Scientist: The target is a protein phosphatase from Desulfoluna, possibly just one domain of it: MRVEHAALTDVGCKRSRNEDAFFVSDALKLYVVSDGMGGHRAGDVASRLVVEGMQEHIHRATYRESGLGSPSPSGLSPAASCLVDAIGHANRKVWDAARSEAACDGMGATVSAVWICGGTFVSANVGDSPVYCVHGQTIEMVSVPHTLSAGSPGDEGAGHTHVLTRAVGVNEQVVADVCESQCYPGDRFVLCSDGLSNRVSEEEILDAVRRFSAGDASRFLVDLAKDRGGDDNITVVVVTVGARRGVARWLRRVFGPLLPGMKTRARRGGA

The starting nanobody, numbered sequentially along its chain, is: QVQLVESGGGLVQPGRSLRLSCAASGYTFGAYYMAWYRQAPGKQRELVASIGYLGDAEYADSVKGRFTISRDNGKNTVYLQMNSLKPEDTAVYYCNVLGTEYWGQGTQVTVSS

Modelled complex:
């Protein structure tokens, strides 16, 4: 399957520093968002080390090509196990860095990732940066938030009092949640930091990604979060799953313009 | 929208030094593991060195002790200091966001015997 993305990050209206980080590659089919935490620029360092650790580990695994072997002892597929291992690697990098400098003590970050593997996706997360899958007219959060409500039972609005129960880099080891499922042409994934999700509902995300291109949806969603206060850093990544090029080209030849969107995809001379 | 621009290549005699630069722009740079690759005529492109955000570096065996990769996160720039150059170091050198489609245009280094 072919994938493409749009990504946008914004410091917001109240913060002086953007402690979100993201990594996107259509070649790797890997998309990562990380929301950093910690004082005195430590969150900035933490989130950058998370996305770097994910990049490094997945690159190494992909470069070997035959390295995705048997399912792990935990019963995870090779791809899911690899993505979980990438988070463990990122956790080690942040944990080691936090212990080497007093100013970085206690720093950590969330991680949320989507990796497209053939006709499936793997999503893994630590913390509360959400991942949504949009299929047809439905939206589903495929990440598992690692939070505990503090003093505010059930009555959620904006203005969160949620406390993270897991974060990358805070402990020597961390447990990620993982989801693996089929993905289809036309599916979209939305990865974001809580600066978006605290201000914009699932229904609004669904509406935006169904109505707009990935780029326009990203801009619209960021602008909406800013209009509603912009209290935190805001990051969004919209991933679009496309048909295989050869199949889409063949169907257009036979059926004309009935198929979505391959008119501009001349890939032969690129690279 | 990552753009990478290499500079600093040229023609040098064996035993001399060159310093390559890679200026990065686009997305918030500094969150990426960065690499230098090289491609000699008729050969496959090979990894020369890589560096993480905090300066942790790795090198190909053929350049260890002679080449040093470094980065200045404030300037969004990655460097490759190449000392004790040999004719076999002759290649086009490319900056890359490690393992991705984001490549620079390359800069030619020629070490003439």
């Amino acid at each position: 399957m072919r994938v493409e993305h749009a990504a946008l990050t914004d410091v917001g209206c109240k913060r002086s520093r953007n402690e979100d980080a993201f990594f996107v590659s259509d070649a790797l089919k890997l998309y990562v968002v990380s929301d950093g935490m910690g004082g005195h620029r430590a969150g900035d360092v933490a989130s950058r080390l998370v996305v770097e650790g994910m990049q490094e580990h997945i690159h190494r695994a992909t470069y070997r090509e035959s390295g995705l072997g048997s399912p792990s002892p935990s019963g995870l597929s090779p791809a899911a196990s690899c993505l979980v291992d990438a988070i463990g690697h990122a956790n080690r990098k942040v944990w080691d860095a936090a212990r080497s400098e007093a100013a970085c003590d206690g720093m950590g970050a969330t991680v949320s990732a989507v990796w497209i593997c053939g006709g499936t996706f793997v999503s893994a997360n630590v913390g509360d940066s959400p991942v949504y899958c949009v299929h047809g007219q439905t939206i589903e959060m495929v990440s598992v938030p690692h939070t505990l409500s503090a003093g505010s039972p059930g009555d959620e609005g904006a203005g969160h009092t949620h406390v993270l129960t897991r974060a990358v880099g805070v402990n020597e080891q961390v447990v990620a949640d993982v989801c693996e499922s089929q993905c289809y042409p036309g599916d979209r994934f939305v990865l974001c930091s809580d600066g978006l999700s605290n201000r914009v509902s699932e229904e609004e995300i669904l509406d935006a990604v169904r109505r707009f291109s990935a780029g326009d949806a990203s801009r619209f969603l960021v602008d909406l979060a800013k209009d509603r206060g912009g209290d935190d850093n805001i990051t969004v990544v919209v991933v679009t799953v496309g048909a295989r090029r050869g199949v889409a080209r063949w169907l257009r030849r036979v059926f004309g313009p009935l198929l979505p969107g391959m008119k501009t995809r001349a890939r032969r001379g690129g690279a | 929208q990552v753009q990478l621009v290499e500079s600093g290549g040229g023609l040098v005699q064996p035993g001399r030094s060159l310093r390559l630069s890679c200026a990065a722009s686009g997305y918030t740079f500094g969150a990426y593991y960065m690499a230098w690759y090289r491609q000699a005529p008729g050969k496959q492109r090979e990894l020369v060195a890589s560096i993480g955000y905090l300066g942790d570096a790795e090198y190909a065996d053929s350049v260890k002790g002679r080449f040093t990769i470094s980065r200045d996160n404030g300037k969004n720039t990655v460097y490759l200091q190449m000392n004790s150059l040999k004719p076999e170091d002759t290649a086009v050198y490319y900056c890359n966001v490690l393992g991705t489609e984001y490549w620079g245009q390359g800069t030619q280094v020629t070490v003439s015997s």

All structures and outcomes here are model-based predictions, untested by experiment.

What does V97M do in the nanobody's CDR3?

Colleague: Predicted binding is reduced. V97 only grazes the target's Q55, and methionine does the same. The longer side chain gains nothing, but the contacts don't explain the loss.

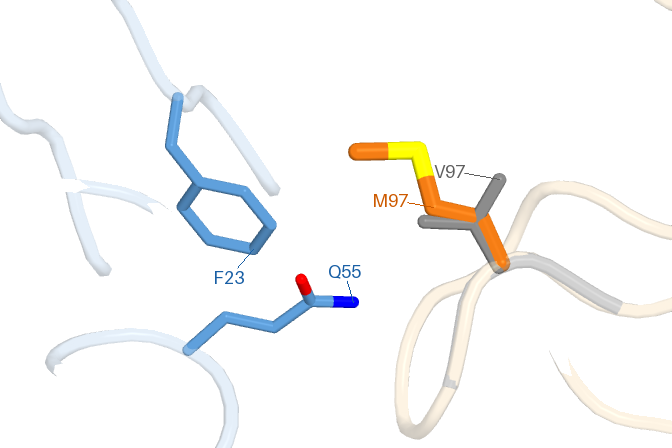
V97M beside the target's F23 and Q55, with the old side chain gray, the new one orange and target residues blue. Dashes in these pictures mark polar contacts in a single prediction; only those that persist from model to model count as bonds in the text.

Scientist: What about A31V+Y102T, in CDR1 and CDR3?

Colleague: This variant is expected to be a weaker binder. In the parent sequence, A31 rests against the target's R48, and Y102 hydrogen-bonds to the backbone of the target's V24. Valine adds bulk and threonine shortens the reach, but with no reliable pose for the variant, neither can be singled out.

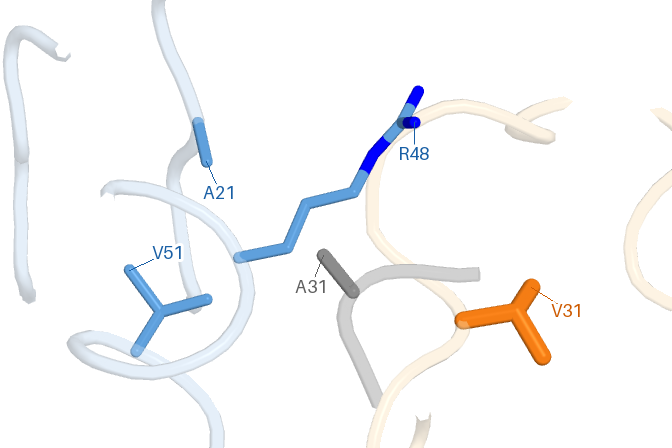
A31V laid onto the parent's pose, near the target's A21, R48 and V51.

Scientist: And L54I, in CDR2?

Colleague: The predicted effect is negative. Both side chains lie against L49 on the target's helix. Isoleucine branches closer to the backbone and may fit less comfortably, though the contacts show no difference.

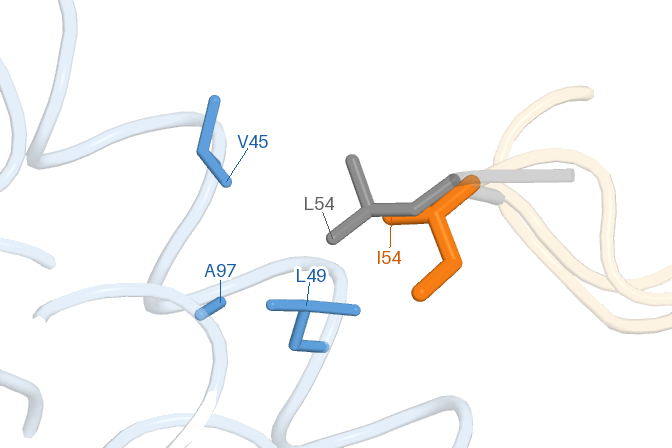
L54I with the target's V45, L49 and A97.

Scientist: How does A31W+L98T fare?

Colleague: Predicted binding is greatly reduced. The variant puts a large ring where A31 meets the target's R48, and shortens L98, which leans on the target's H59 and makes a backbone hydrogen bond to its Q55. Crowding or lost packing could be responsible, but the model cannot place this variant with confidence.

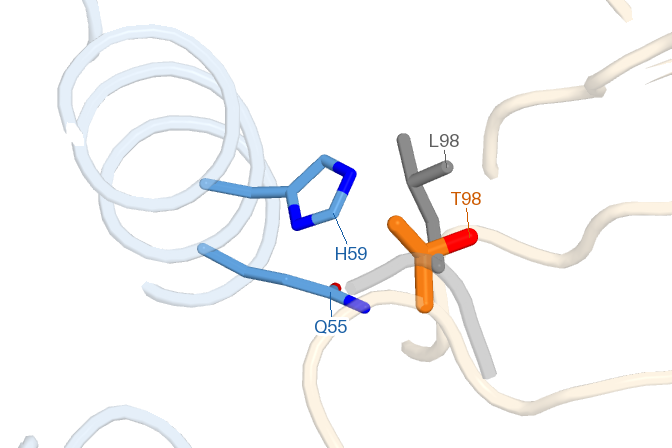
L98T with the target's Q55 and H59.

Scientist: What happens with Y53F+Y102N?

Colleague: It is expected to be a much weaker binder. Y53, in CDR2, lies across the target's V45, R48 and L49, hydrogen-bonds to R48 and makes a backbone hydrogen bond to the target's E52. Phenylalanine keeps the ring without the hydroxyl, while asparagine may not reach the target's V24 as Y102 does. No dependable pose emerges, and either edit could matter, so the parent sequence is still the starting one.

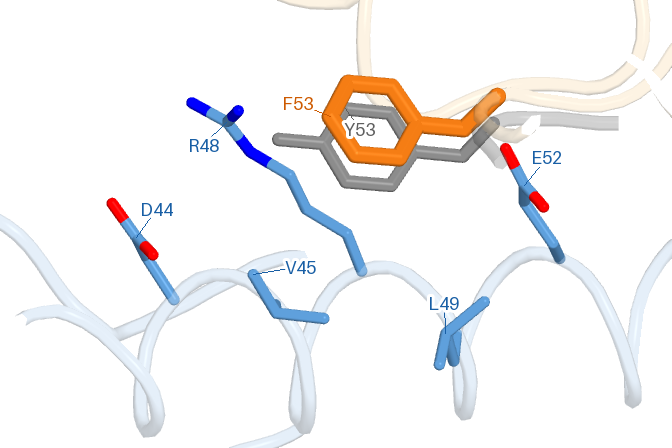
Y53F with the target's D44, V45, R48, L49 and E52.

Scientist: What about F29E+Y32I, both in CDR1?

Colleague: Predicted binding is improved, and this becomes the parent sequence. F29 has no stable contact, while E29 brushes the target's T9, F22 and R48. Y32 lies on the target's F23, whereas I32 sits against R48 and V51 on the target's helix. The nanobody's Y33 gains packing on the target's Q55, and its A31 leaves R48.

Isoleucine plausibly suits valine and the hydrocarbon stretch of arginine, but the two edits share the credit.

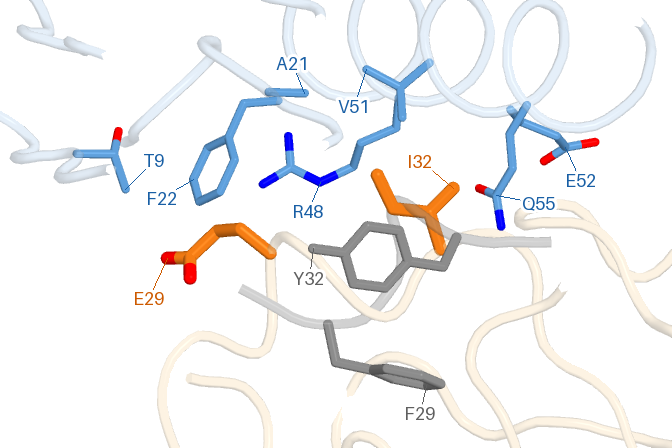
F29E+Y32I with the target's T9, A21, F22, R48, V51, E52 and Q55.

Scientist: And Y27Q, in the same loop?

Colleague: The predicted effect is strongly positive, so it is carried forward. In the parent sequence, Y27 just rests on the target's L8. Q27 lies along L8 and T9 and hydrogen-bonds to the backbone of A7 and T9, all on a target strand. A glutamine amide can both donate and accept hydrogen bonds, which probably suits exposed strand backbone.

The pose shifts, and the nanobody's E29 now hydrogen-bonds to the target's N18 and pairs backbone to backbone with its F22. The nanobody's E58 also moves away from the like-charged target E56. These gains seem to outweigh the loss of Y33's backbone bond to the target's Q55 and L98's packing on its H59.

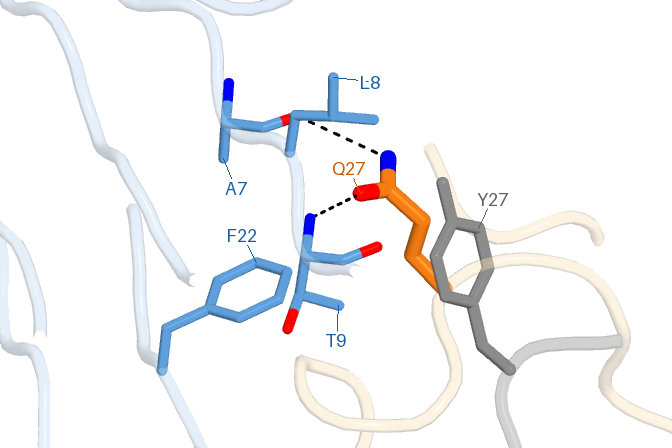
Y27Q with the target's A7, L8, T9 and F22.

Scientist: What does Y59Q do in CDR2?

Colleague: Predicted binding is essentially unchanged. The pose moves, but neither residue keeps a consistent contact with the target, which may be why the edit matters little. The parent sequence keeps Y59.

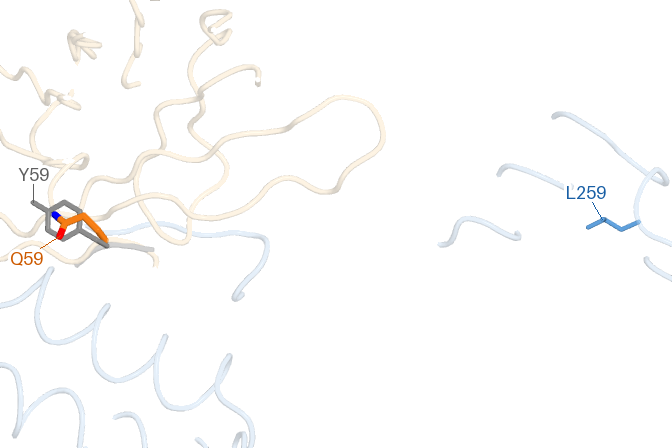
Y59Q with the target's L259.

Scientist: How about E29Q+G30Y, in CDR1?

Colleague: Predicted binding is sharply reduced. Q29 still lies on the target's T9 and F22, but lacks E29's contact with N18 and its backbone pairing with F22. Where G30 only skims the target's F22, Y30 covers F22 and V24 and hydrogen-bonds to the target's H5.

In the shifted pose, the nanobody's Q27 loses its packing on the target's L8 and T9 and its bond to the T9 backbone. The new contacts apparently cannot replace that network, though either edit might be what disturbs it.

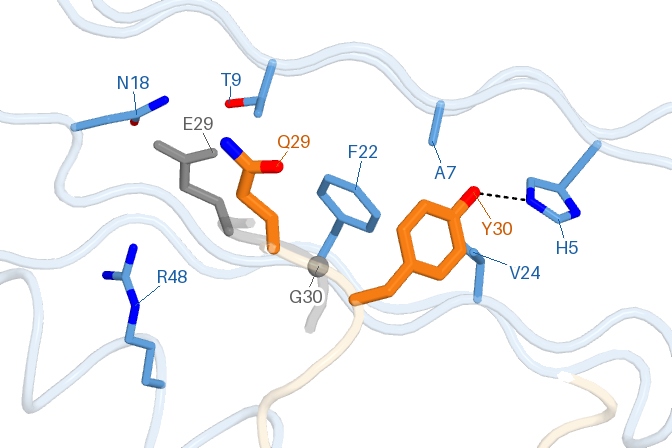
E29Q+G30Y with the target's H5, A7, T9, N18, F22, V24 and R48.

Scientist: And L54Y+E58V, in CDR2?

Colleague: This is expected to be a weaker binder. L54 touches the target's L49, while Y54 spreads over V45, R48 and L49. E58 scarcely reaches the target's L259, and V58 has no lasting contact. The pose shifts, restoring some contacts around the target's Q55 and H59, but the nanobody's Q27 again loses its hold on the target's L8 and T9. That may cost more than the broader packing gains.

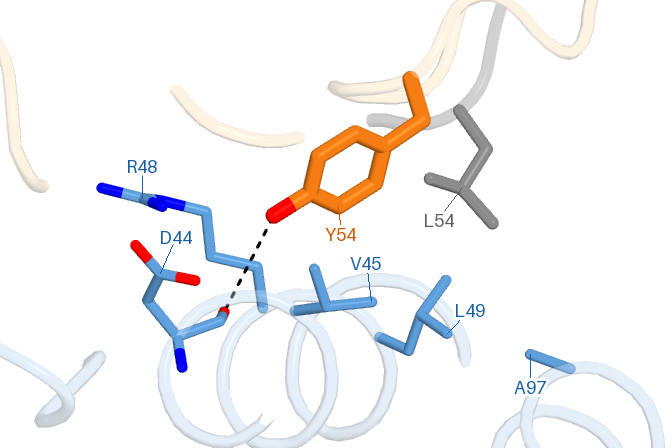
L54Y with the target's D44, V45, R48, L49 and A97.

Scientist: What is the effect of I32K?

Colleague: The predicted effect is strongly negative. I32 sits against the target's R48 and V51, so lysine would bring a positive charge next to an arginine and into a hydrophobic contact. That is a likely explanation, although the variant has no trustworthy pose to confirm it.

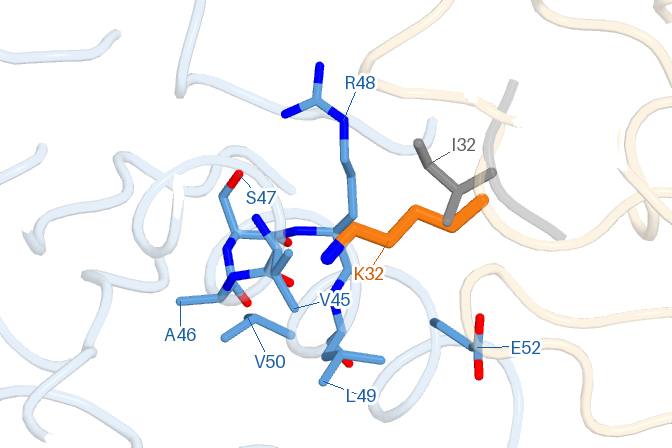
I32K laid onto the parent's pose, near the target's V45, R48, L49 and E52.

Scientist: What about G52F, in CDR2?

Colleague: It is expected to bind far more weakly. The nanobody's G52 just touches the target's E52, and the model finds no convincing placement with phenylalanine there. There may be no room for a ring, or the loop may depend on glycine's backbone flexibility.

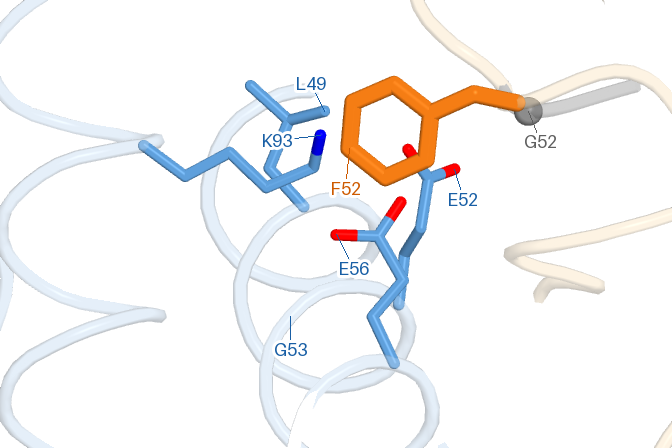
G52F laid onto the parent's pose, near the target's L49, E52, G53, E56 and K93.

Scientist: And G99S, in CDR3?

Colleague: Predicted binding is reduced. Serine keeps G99's backbone hydrogen bond to the target's S25, and adds packing on the target's L28 and a hydrogen bond to its H59. As the pose shifts, the nanobody's E101 loses its bond to the target's A27 backbone, and its E58 pairs with the target's R60 but approaches the negative E56. These mixed changes give no clear cause, though a small polar group may be a poor match beside leucine.

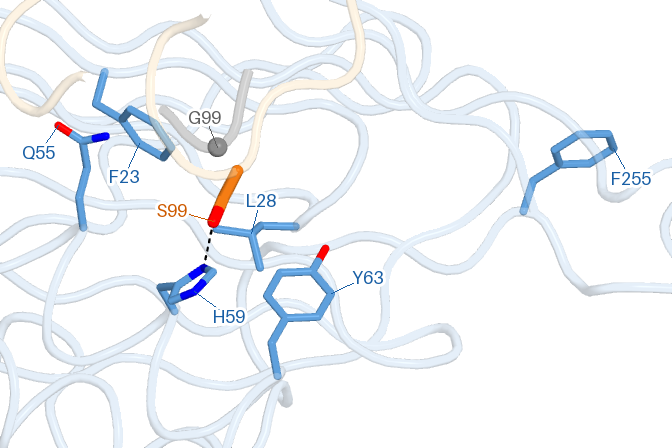
G99S with the target's F23, L28, Q55 and H59.

Scientist: How does E29S+L98E turn out?

Colleague: The predicted effect is negative, and large. S29 makes only glancing contacts, without E29's hydrogen bonds to the target's N18 and F22. E98 keeps L98's backbone bond to the target's Q55 and adds a salt bridge to its R64. The pose moves, and the nanobody's Q27 loses its bond to the target's A7 and its packing on T9. A loosened CDR1 is a plausible cause, but the edits aren't separated.

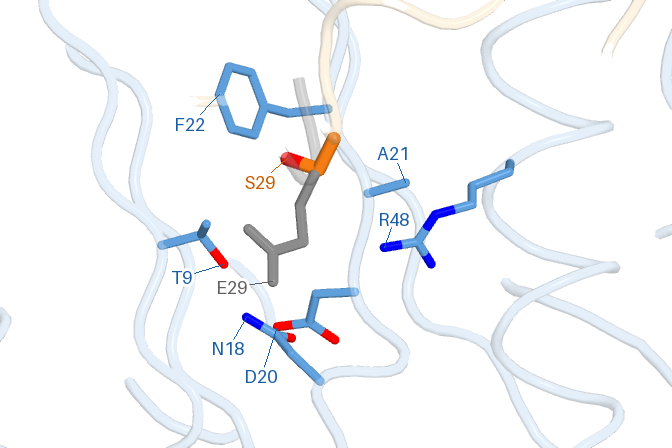
E29S with the target's T9, N18, D20, A21, F22 and R48.

Scientist: What does Y53A do?

Colleague: Predicted binding is greatly reduced. In the parent sequence, Y53 covers the target's V45 and R48 and makes a backbone bond to its E52. Alanine cannot cover that surface, and the variant's pose is uncertain. Since this edit stands alone, it suggests that the tyrosine side chain is an important support on the helix.

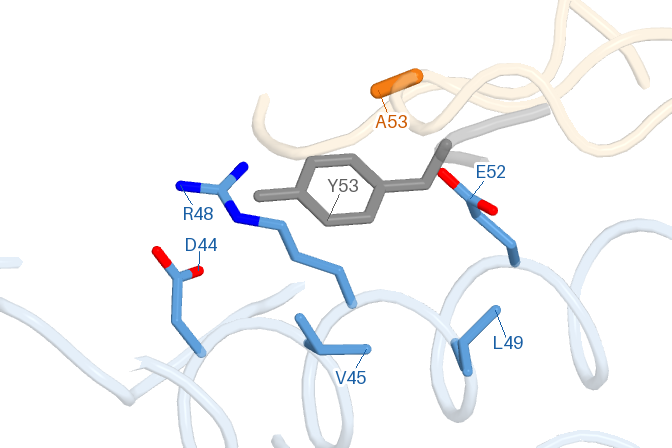
Y53A with the target's D44, V45, R48, L49 and E52.

Scientist: And G99L+Y102M, both in CDR3?

Colleague: This variant is expected to be a stronger binder and becomes the parent sequence. L99 keeps the backbone bond to the target's S25 and nestles among its F23, L28, Q55, I58 and H59. M102 only brushes the target's V24, giving up Y102's packing there and its hydrogen bond to the target's H5. With the shift in pose, I32 reaches the target's E52, Y33 regains its backbone bond to the target's Q55, and L98 returns to the target's H59.

Leucine plausibly fills a largely hydrophobic pocket that serine is too small and polar to satisfy, although no variant isolates it from Y102M.

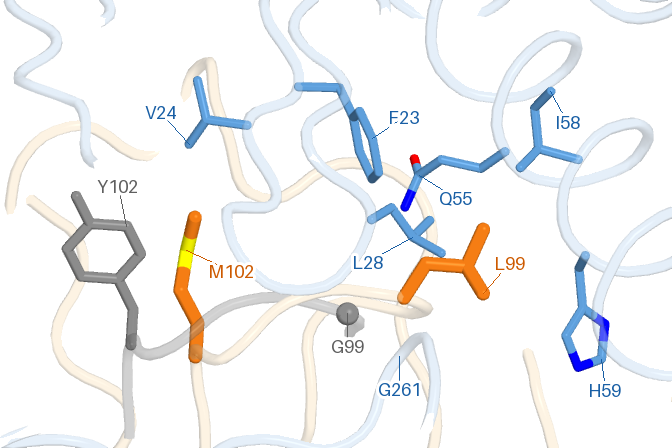
G99L+Y102M with the target's F23, V24, L28, Q55, I58 and H59.

Scientist: What about Y33M, in CDR1?

Colleague: Predicted binding is about the same. Methionine keeps the backbone bond to the target's Q55 and the packing on Q55 and E56, but loses tyrosine's contact with the target's E52. The nanobody's E58 gains a salt bridge to the target's R60. The ring seems dispensable, but the edit isn't carried forward.

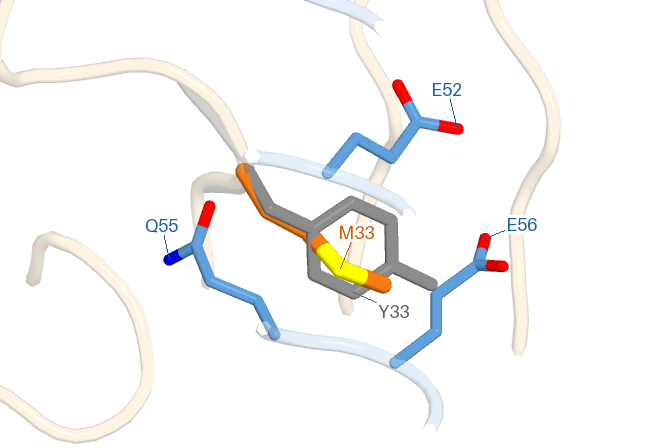
Y33M with the target's E52, Q55 and E56.

Scientist: Which design comes out best overall?

Colleague: The one carrying Y27Q+F29E+Y32I+G99L+Y102M. It has a confidently modelled interface and is expected to be a much stronger binder than the starting nanobody.

Its sequence is: QVQLVESGGGLVQPGRSLRLSCAASGQTEGAIYMAWYRQAPGKQRELVASIGYLGDAEYADSVKGRFTISRDNGKNTVYLQMNSLKPEDTAVYYCNVLLTEMWGQGTQVTVSS

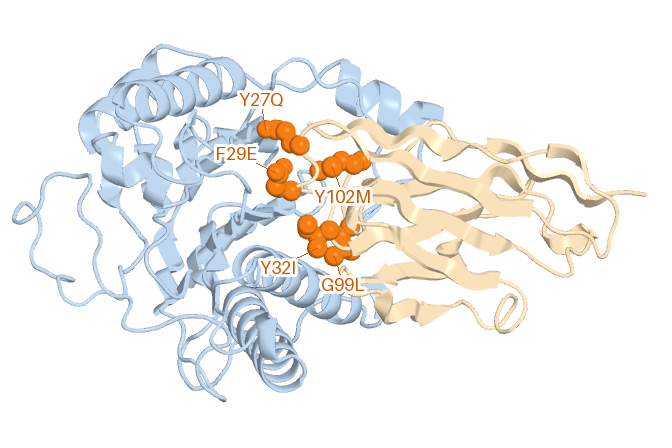
The whole final complex, with the target pale blue, the nanobody pale orange and side chains that differ from the start as orange spheres.

Scientist: What does this target want from a binder?

Colleague: The predictions favor polar side chains toward the target's A7, T9 and N18. Glutamine at nanobody position 27 bonds to the strand backbone, and glutamate at 29 reaches N18 while pairing its backbone with the target's F22.

Along the target's helix from V45 to H59, they favor hydrophobic and aromatic packing: isoleucine at nanobody position 32, tyrosine at 53, leucine at 54 and 98, and tyrosine or methionine at 33. Leucine at 99 appears to suit the pocket formed by the target's F23, L28 and I58, while the nanobody's E101 bonds to the backbone of the target's D26 and A27.

The predictions argue against a positive charge at nanobody position 32, a bulky ring at 52, a tiny side chain at 53 and serine at 99. They also disfavor extra contacts that come at the expense of the hydrogen bonds made by the nanobody's Q27 and E29.